The target is a putative aminopeptidase from Alphaproteobacteria. The site in question combines a helical stretch near its N-terminus with neighbouring loops, offering both hydrophobic and polar side chains.

Target sequence: MGKLVKRVFRLFAAVIMASGVTGCTSISYYAQSLEGHAQIMAARENVGKLIHDPSTPEALRTKLTSASTIRRFATDELALPENNSYRSYVDIGRDAVTWAVFAAPQFSLTPRTWCFPVFGCVPYRGYFARKSATESAVELHRLGLDVYVTGITAYSTLGWSSDPLLSTMLRQDDTYLASLIFHELAHQRIYVNDDSAFNEAFAVAVETTGVRKWLRAAGDHAGLRRYEADRKRRADFLGLLSKTRDELRQVYESPRTPEQMAAAKAATIDKLRMRYRQMRDKRWAGYRGYDAWFDAPINNAKLAATAVYGEQVPAFLHLFDLCSGDYPRFYASVRRIADLQKPSRAEALKAAATCD

We begin with a 92-residue minibinder that meets the site mainly through its first two helices: DEKKDLNILVRALRLLIKAFAKFDPDDEEAVEQFMKFLKGIFEIVKKYASEDEFQEFLKKLYKEIEELKKDGDDEEKEFYDKVLDLIKEFSN

Structure prediction before any mutation:
């Protein structure tokens, strides 16, 4: 499974759908969700203190030392915010921070959404206990929906507090950790409330240029080659899913009986698996990093959960080059575009011919 | 029951406010966003609880934050005062 996919699905505070939900259910859900958030935030330990504590296991000390170096690089070299994010650590004690439950109709790629008063609508429901997520999934499945449950290994307060490093994040290599830290801090540097695609593409551009700079500064040429290969494979993977979503939309929009629709859906998913194996065995020279994703069940909820926000990334990378790789100038240019009305933003970004 | 859930919420908010005060009280942007978040939570409780239950929730939370303030340093105390002021804005 692609590591970058999990980073774009940040889980935030408890979500309650506005339509049809009773008030007593709403309070109970918020109470349990806030309790989970509070426990994480209260369990934060200072990274500097842990690094210097003789009782800290050496493997953890090494990872925290790397994370501290990456965090300093983000501020000093990428002009990302100087704050306490990623300067504290929480041992989660489990494989995932939360479990996200996605749902979609049997013959539609339009995911069910849950709406927040402050944060808008999101295409999943998050749970701090795996059992609770499983129970929700069983209920949604009984309603005839496609359902997908996935563990989330990162955690964000979306700017209302410092984000900790998590034990679930530190299981990954340092390049993944740098990618995550740069990406999430980019959201704190520039964020547009009404444009998720803009926000994610901007964060990906900062992440990409930042990781390249970080690996070059370290002289890690092998790591840079691996990073670029991983990025290319992820783009191939997302392109394959996009093609499949387009084919499924055509199936679902065609006149068919439910039995014919189910057969055509299954055939399209079988074709996706065949195309993946061909791509893996030929273009990727047998790289098997996505086998687990394709070996597991594939349905509308899983396809919707693997959303693609990368269309604008090339335009941000071009603008970065126009700014001669100067992060403060790049951010000033992006800010001017971000301040435009939403219909004008994509056009202005695409049309950019100077950093100014 | 709703009263039990509101007591859980008070306890969770107390922990969250204390954790914020420990790690973030000198970051003005973070404080601003956290206060907006708290206001959002109060609006949700106000929407779904009875007026009497909402006012009791605020009263309990106010008392908890006053207790936290007693042991805070100057930056923490300043932050706790902002929280107490927000609670007062919603109180009768």
């Amino acid at each position: 499974m692609g590591k970058l996919v999990k980073r774009v699905f940040r889980l935030f505070a408890a979500v309650i759908m506005a339509s049809g939900v009773t008030g007593c259910t709403s309070i109970s859900y918020y109470a349990q969700s806030l309790e989970g958030h509070a426990q994480i935030m209260a369990a934060r330990e200072n990274v500097g203190k842990l690094i210097h504590d003789p009782s800290t296991p050496e493997a953890l000390r090494t990872k925290l030392t790397s994370a501290s170096t990456i965090r300093r690089f983000a501020t000093d070299e990428l002009a990302l915010p100087e704050n306490n994010s990623y300067r504290s650590y929480v041992d989660i004690g489990r494989d995932a921070v939360t479990w996200a439950v996605f749902a979609a109709p049997q013959f539609s790629l339009t995911p069910r959404t849950w709406c927040f008063p402050v944060f808008g609508c999101v295409p999943y429901r998050g749970y701090f206990a795996r059992k609770s997520a499983t129970e929700s999934a069983v209920e949604l499945h009984r309603l005839g929906l496609d359902v997908y449950v996935t563990g989330i290994t990162a955690y964000s307060t979306l700017g209302w507090s410092s984000d900790p490093l998590l034990s679930t994040m530190l299981r990954q290599d340092d390049t993944y950790l740098a990618s995550l830290i740069f990406h999430e801090l980019a959201h704190q540097r520039i964020y547009v409330n009404d444009d998720s695609a803009f926000n994610e593409a901007f964060a990906v551009a900062v992440e990409t240029t930042g990781v390249r700079k970080w690996l070059r500064a370290a002289g890690d040429h092998a790591g840079l080659r691996r990073y670029e290969a991983d990025r290319k494979r992820r783009a191939d993977f997302l392109g394959l899913l996009s093609k499949t979503r387009d084919e499924l939309r055509q199936v679902y929009e065609s006149p068919r009986t439910p039995e014919q629709m189910a057969a055509a859906k299954a055939a399209t998913i079988d074709k996706l698996r065949m195309r993946y194996r061909q791509m893996r065995d030929k273009r990727w020279a047998g790289y098997r990093g996505y086998d687990a994703w394709f070996d597991a069940p594939i349905n509308n909820a899983k396809l919707a959960a693997t959303a693609v926000y990368g269309e604008q990334v090339p335009a941000f990378l071009h603008l970065f080059d126009l700014c001669s790789g100067d992060y403060p100038r790049f951010y000033a240019s992006v800010r001017r575009i971000a301040d435009l009305q939403k219909p004008s933003r994509a056009e202005a970004l695409k049309a950019a011919a100077t950093c100014d | 029951d709703e009263k039990k859930d509101l007591n859980i919420l008070v306890r969770a908010l107390r922990l969250l406010i204390k954790a914020f005060a420990k790690f973030d009280p000198d970051d003005e942007e973070a404080v601003e966003q956290f206060m907006k978040f708290l206001k959002g939570i109060f609006e949700i409780v106000k929407k779904y609880a009875s007026e009497d239950e909402f006012q009791e929730f605020l009263k309990k939370l106010y008392k908890e934050i006053e207790e936290l303030k007693k042991d805070g340093d100057d930056e923490e105390k300043e932050f706790y005062d902002k929280v107490l002021d927000l609670i007062k804005e919603f109180s009768n």

None of these binders has been made or tested, so every structure and binding effect is computed rather than measured. Mutations are always in the binder, and each mutant is compared with the working design, the best so far.

Start with phenylalanine in place of Asp5 and aspartate in place of both Phe37 and Ser50. Asp5 touches target Ile27 and Ser28, Phe37 meets target Leu34, and Ser50, in a loop, has no lasting partner. Can you tell me whether this mutant loses or gains affinity?

Prediction: It loses a great deal. No reliable bound arrangement emerges. Putting a charge beside target Leu34 may be costly, but the three mutations cannot be separated.

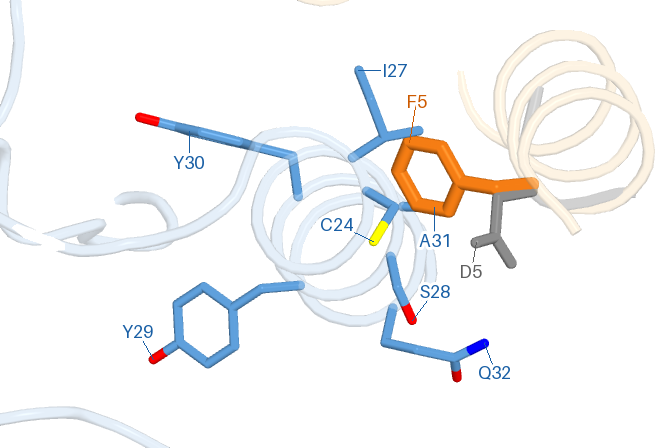
Phenylalanine in place of Asp5, laid onto the earlier pose near target Ile27 and Ser28, with the old side chain gray, the new one orange and target residues blue. The close-ups each come from a single predicted structure, whose polar contacts are dashed; a bond that most other predictions lack is treated as absent in the text.

Next come valine in place of Leu9 and glutamine in place of Phe23, both in the first helix. Leu9 rests against target Ala31 and Leu34; Phe23 lies on target Arg44 and makes a backbone hydrogen bond to target Asn84. Does this pair improve binding, or is it a liability?

Prediction: It's a liability. Valine keeps its partners and glutamine still touches target Arg44, but the backbone bond goes. Binder Asp24 also loses its salt bridge to target Arg44 and its hold on target Ser161, suggesting that an aromatic ring steadies this corner.

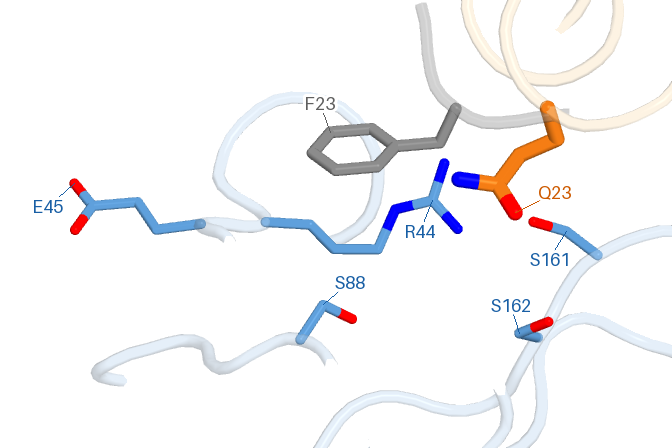
Glutamine in place of Phe23, near target Arg44 and Ser161.

Take leucine in place of Asp5, phenylalanine in place of Leu6 and arginine in place of Ala12. The first two positions touch target Ile27, while Ala12 faces target Leu34 and Glu35. How would you characterise the effect on binding?

Prediction: Strongly unfavourable. The complex has no dependable pose. Arginine may be too long to fit where the helices meet, though the other mutations could contribute.

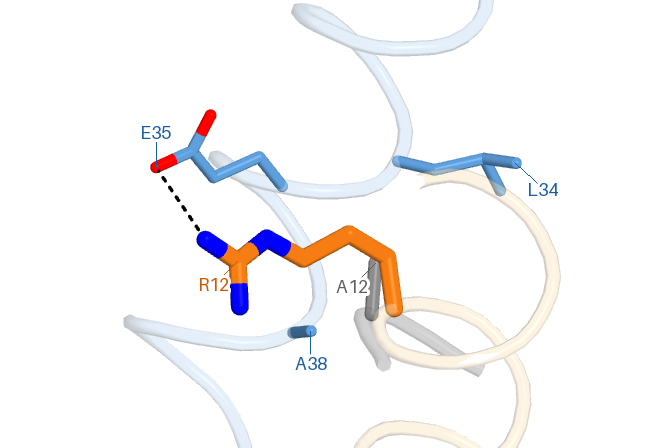
Arginine in place of Ala12, near target Leu34, Glu35 and Ala38.

Now put tyrosine in place of Ile8, isoleucine in place of Phe20 and histidine in place of Asp24. Ile8 touches target Ala31, and Phe20 target Trp160 and Ser161. From its loop, Asp24 pairs with target Arg44 and hydrogen-bonds to target Ser161 and Ser162. Does this help or hurt?

Prediction: It hurts badly. The binder cannot be placed with confidence. Histidine lacks the negative charge that suits this polar cluster, which is one possible cause.

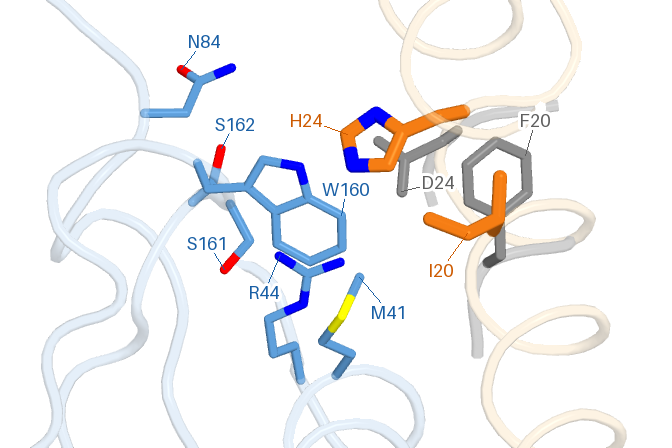
Histidine in place of Asp24 and isoleucine in place of Phe20, near target Arg44, Trp160 and Ser161.

Consider leucine in place of Ile8, valine in place of Pro25 and glutamate in place of Gln33. Ile8 meets target Ala31, loop residue Pro25 has no regular partner, and Gln33, in the second helix, touches target Trp160. Would you say affinity is lost or gained?

Prediction: Neither. Leucine adds target Gln32 and Glu35, and glutamate adds target Leu4 and Val5, yet these contacts bring no clear benefit. We keep the starting design.

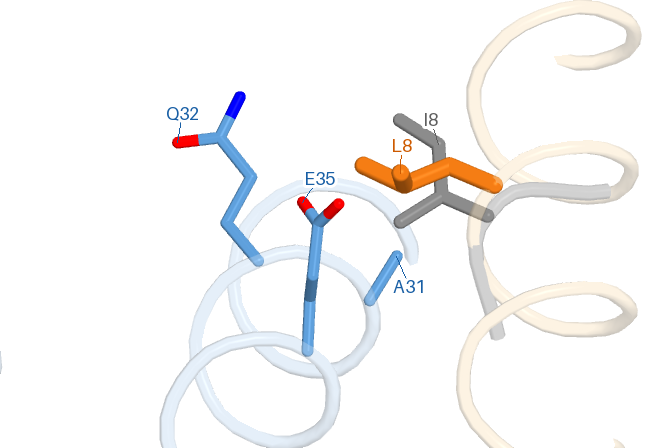
Leucine in place of Ile8, near target Ala31, Gln32 and Glu35.

In the second helix, try asparagine in place of Gln33 and alanine in place of Phe37, which touch target Trp160 and Leu34 respectively. Is this an improvement or a liability?

Prediction: A liability. Both new residues touch target Trp160, but position 37 lets go of target Leu34, and binder Leu6 leaves target Ile27. Lost hydrophobic bulk at 37 is a plausible cause.

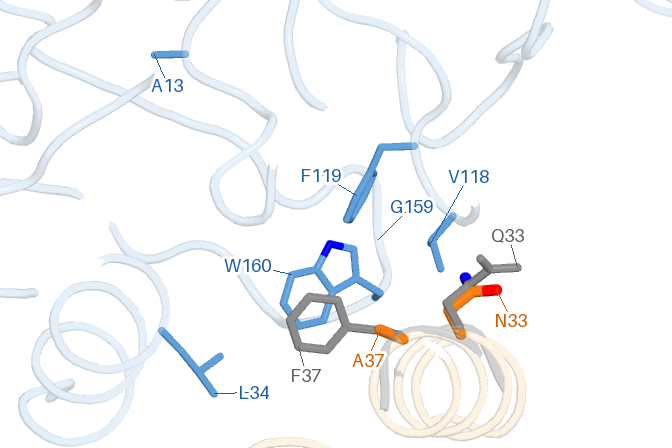
Alanine in place of Phe37 and asparagine in place of Gln33, near target Leu34 and Trp160.

Along the same helix, put methionine in place of both Ala30 and Gly40, and glutamate in place of Tyr48. Ala30 only grazes target Gly159 and Trp160, Gly40 hardly reaches target Val118, and Tyr48 rests on target Ser26 and Ile27. What is the effect on binding?

Prediction: Favourable, and this becomes the working design. Met30 reaches target Ser161 and Ser162, Met40 lies against target Pro117, Val118 and Phe119, and Glu48 adds a hydrogen bond to target Ser26. The flexible methionines probably fill gaps, although no single mutation can take the credit.

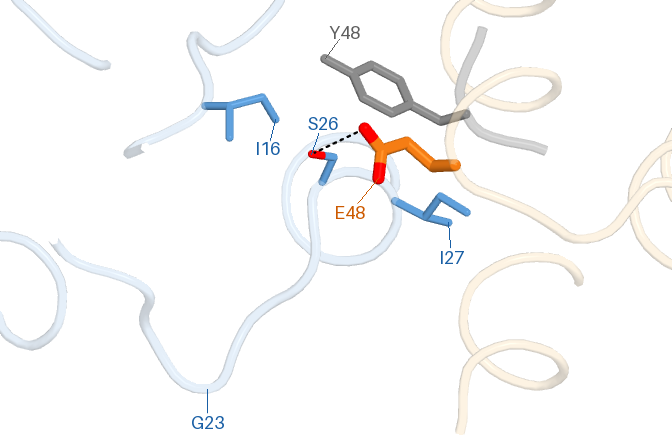
Glutamate in place of Tyr48, near target Ser26 and Ile27.

Suppose we have isoleucine in place of Phe34, which touches target Trp160, and tyrosine in place of Met40, which covers target Pro117 to Phe119. Does that help or hurt?

Prediction: It hurts. Tyrosine hydrogen-bonds to target Tyr30 and isoleucine adds target Phe9, but the binder shifts, and its first helix loses contacts with target Met41, Ala42 and Trp160. The rigid ring may fit only at the expense of packing elsewhere.

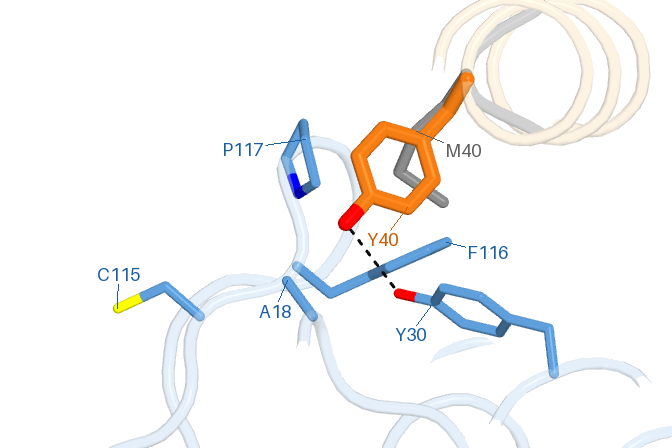
Tyrosine in place of Met40, near target Tyr30, Phe116 and Pro117, with the old binder laid onto the new pose.

Here is a single mutation, leucine in place of Ala19. This first-helix alanine sits against target Met41 and Ala42, with a backbone hydrogen bond to target Arg44. Could you tell me whether affinity falls or rises?

Prediction: It falls sharply. Leucine retains only target Met41, the binder moves, and its Leu16 and Phe20 lose contacts too. There seems to be room here only for a small side chain.

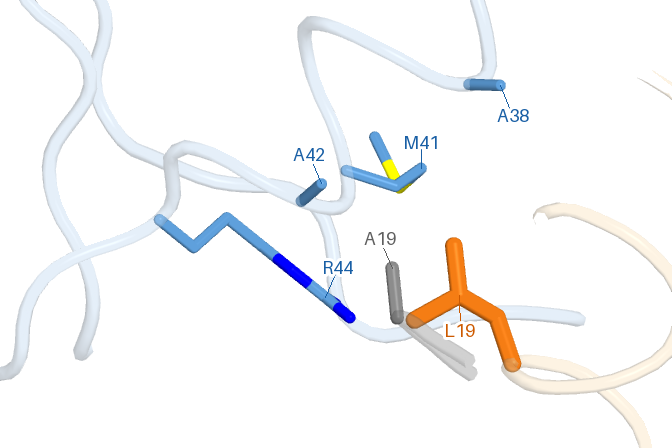
Leucine in place of Ala19, near target Met41, Ala42 and Arg44.

Now take glutamate in place of Phe34 and leucine in place of Phe37, whose rings meet target Trp160 and Leu34 respectively. Do these improve binding, or are they a liability?

Prediction: Neither; the pair is neutral. Both new residues merely brush the target, while the binder resettles, bringing Phe20 onto target Met41 and Phe23 onto target Asn46. Gains may offset losses, and the working design stays.

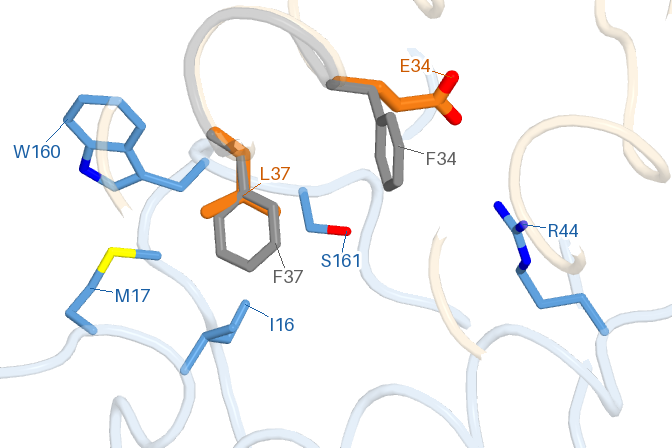
Leucine in place of Phe37 and glutamate in place of Phe34, near target Arg44 and Trp160, with the old binder laid onto the new pose.

Put aspartate in place of both Leu6, which touches target Ile27, and second-helix Ile44, which touches target Tyr30. How would you describe the effect?

Prediction: Unfavourable; binding suffers. Asp44 hydrogen-bonds to target Tyr30 and the backbone of target Val118, but Asp6 scarcely reaches its partner, and binder Glu48 loses its hydrogen bond. The new bonds may not repay the cost of stripping water from a charge in hydrophobic surroundings.

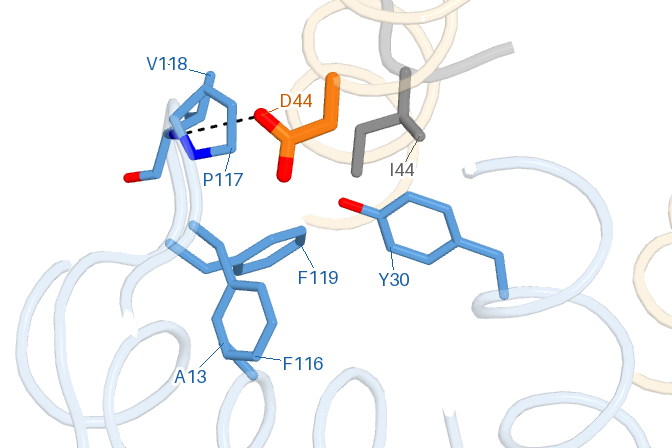
Aspartate in place of Ile44, near target Tyr30 and Val118.

Consider tyrosine in place of Leu16, a first-helix residue lying among target Ala38, Met41 and Trp160. Does it help or hurt?

Prediction: It helps, and we carry it forward. Tyrosine keeps target Ala38 and Met41, adds target Leu34, and hydrogen-bonds to target His37 and Ser161. A hydrophobic ring with a polar tip apparently suits this mixed pocket, outweighing hydrogen bonds lost at binder Asp24 and Glu48.

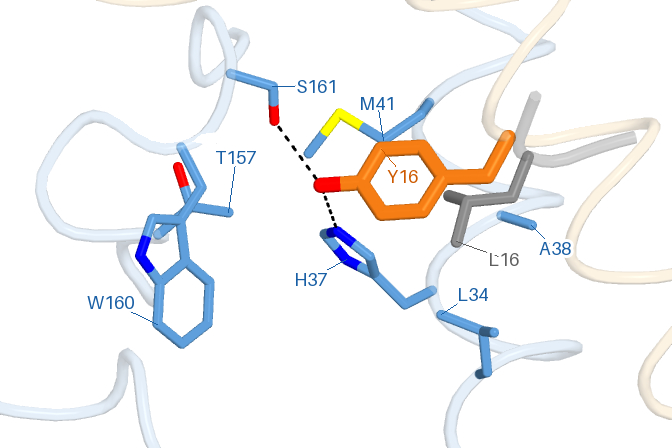
Tyrosine in place of Leu16, near target His37, Met41 and Ser161.

Try isoleucine in place of both Leu6 and Ala12, with alanine in place of Leu13. Leu6 touches target Ile27, Ala12 target Leu34 and Glu35, and Leu13 target Leu34. Do you expect a loss or a gain of affinity?

Prediction: A large loss. Ile12 keeps its partners, but positions 6 and 13 disengage, binder Leu9 leaves target Leu34, and binder Tyr16 loses its bond to target Ser161. Bulk at 12 may wedge the helices apart while trimming 13 removes packing.

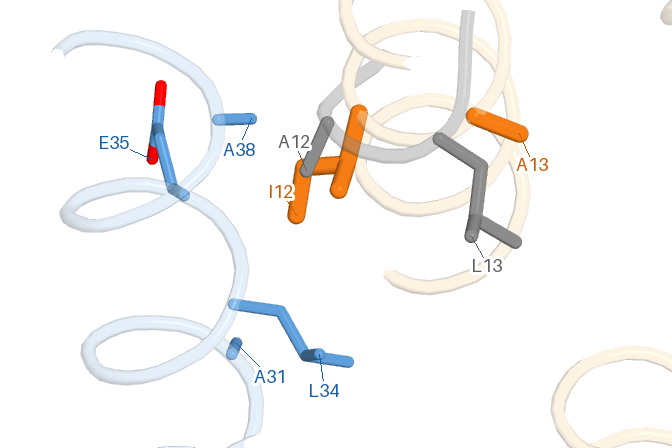
Isoleucine in place of Ala12 and alanine in place of Leu13, near target Leu34 and Glu35.

Next is methionine in place of Phe37, which now touches target Met17, Leu34 and Trp160. Is it an improvement or a liability?

Prediction: Neither, so phenylalanine stays. Methionine gives up target Leu34 but keeps the other two, suggesting that a sizeable hydrophobic side chain suffices without a ring.

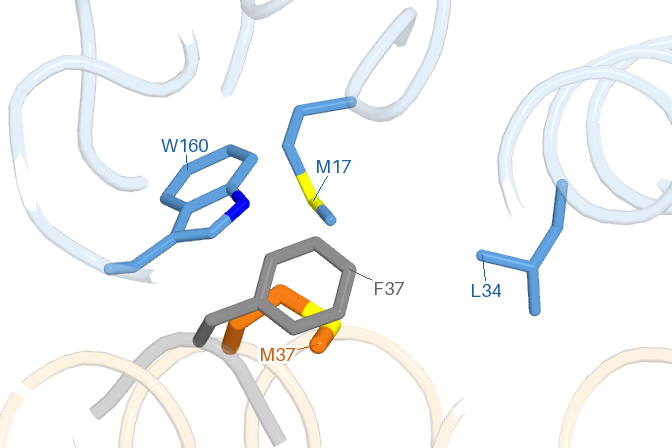
Methionine in place of Phe37, near target Met17, Leu34 and Trp160.

Take tryptophan in place of Phe23 and asparagine in place of Gln33. Phe23 lies on target Arg44 and Ser88, with its backbone bond to target Asn84; Gln33 touches target Trp160. How would you characterise the effect?

Prediction: Favourable, and both are kept. Tryptophan preserves those contacts and spreads onto target Glu45, Asn46 and Asn84, while asparagine keeps the same partner. The broader ring is a plausible explanation, but it is not examined alone.

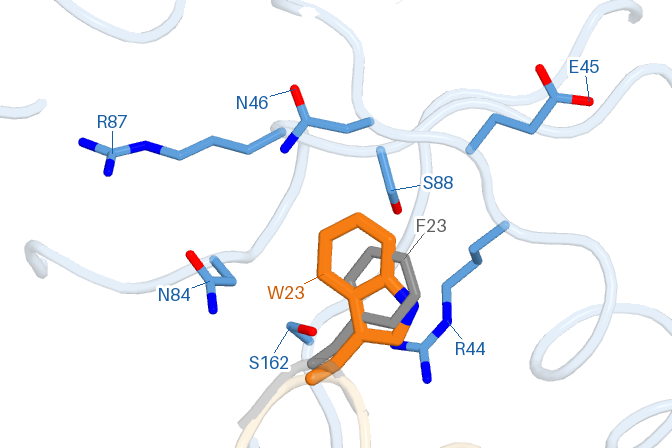
Tryptophan in place of Phe23, near target Arg44, Asn46, Asn84 and Ser88.

This mutant is the best overall, with a confidently modelled interface and far better predicted binding than the start. It carries Tyr16, Trp23, Met30, Asn33, Met40 and Glu48.

Final sequence: DEKKDLNILVRALRLYIKAFAKWDPDDEEMVENFMKFLKMIFEIVKKEASEDEFQEFLKKLYKEIEELKKDGDDEEKEFYDKVLDLIKEFSN

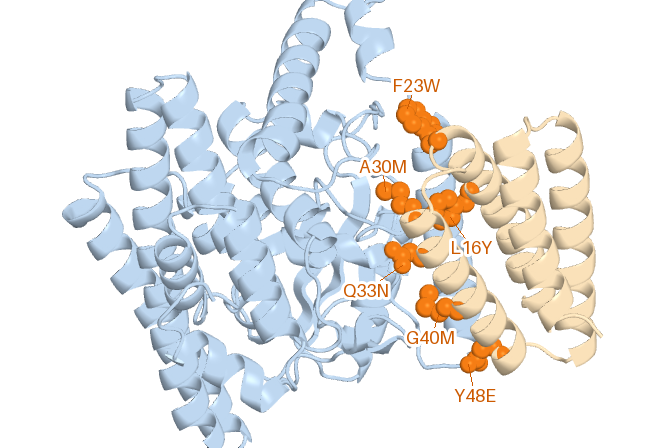
The final complex, with the target pale blue, the binder pale orange and side chains changed from the start as orange spheres.

So what does this target want? The predictions favour a first helix lying close along the target's, with small residues at binder positions 19 and probably 12, and leucines at 6, 9 and 13. They favour tyrosine at 16 to bridge target His37 and Ser161 and, less certainly, a broad aromatic at 23 followed by aspartate at 24. On the second helix, they support a sizeable hydrophobic residue at 37, and methionines at 30 and 40 in company with glutamate at 48. They argue against bulk where the helices meet, aspartate against hydrophobic patches, and new hydrogen bonds that come at the price of existing packing.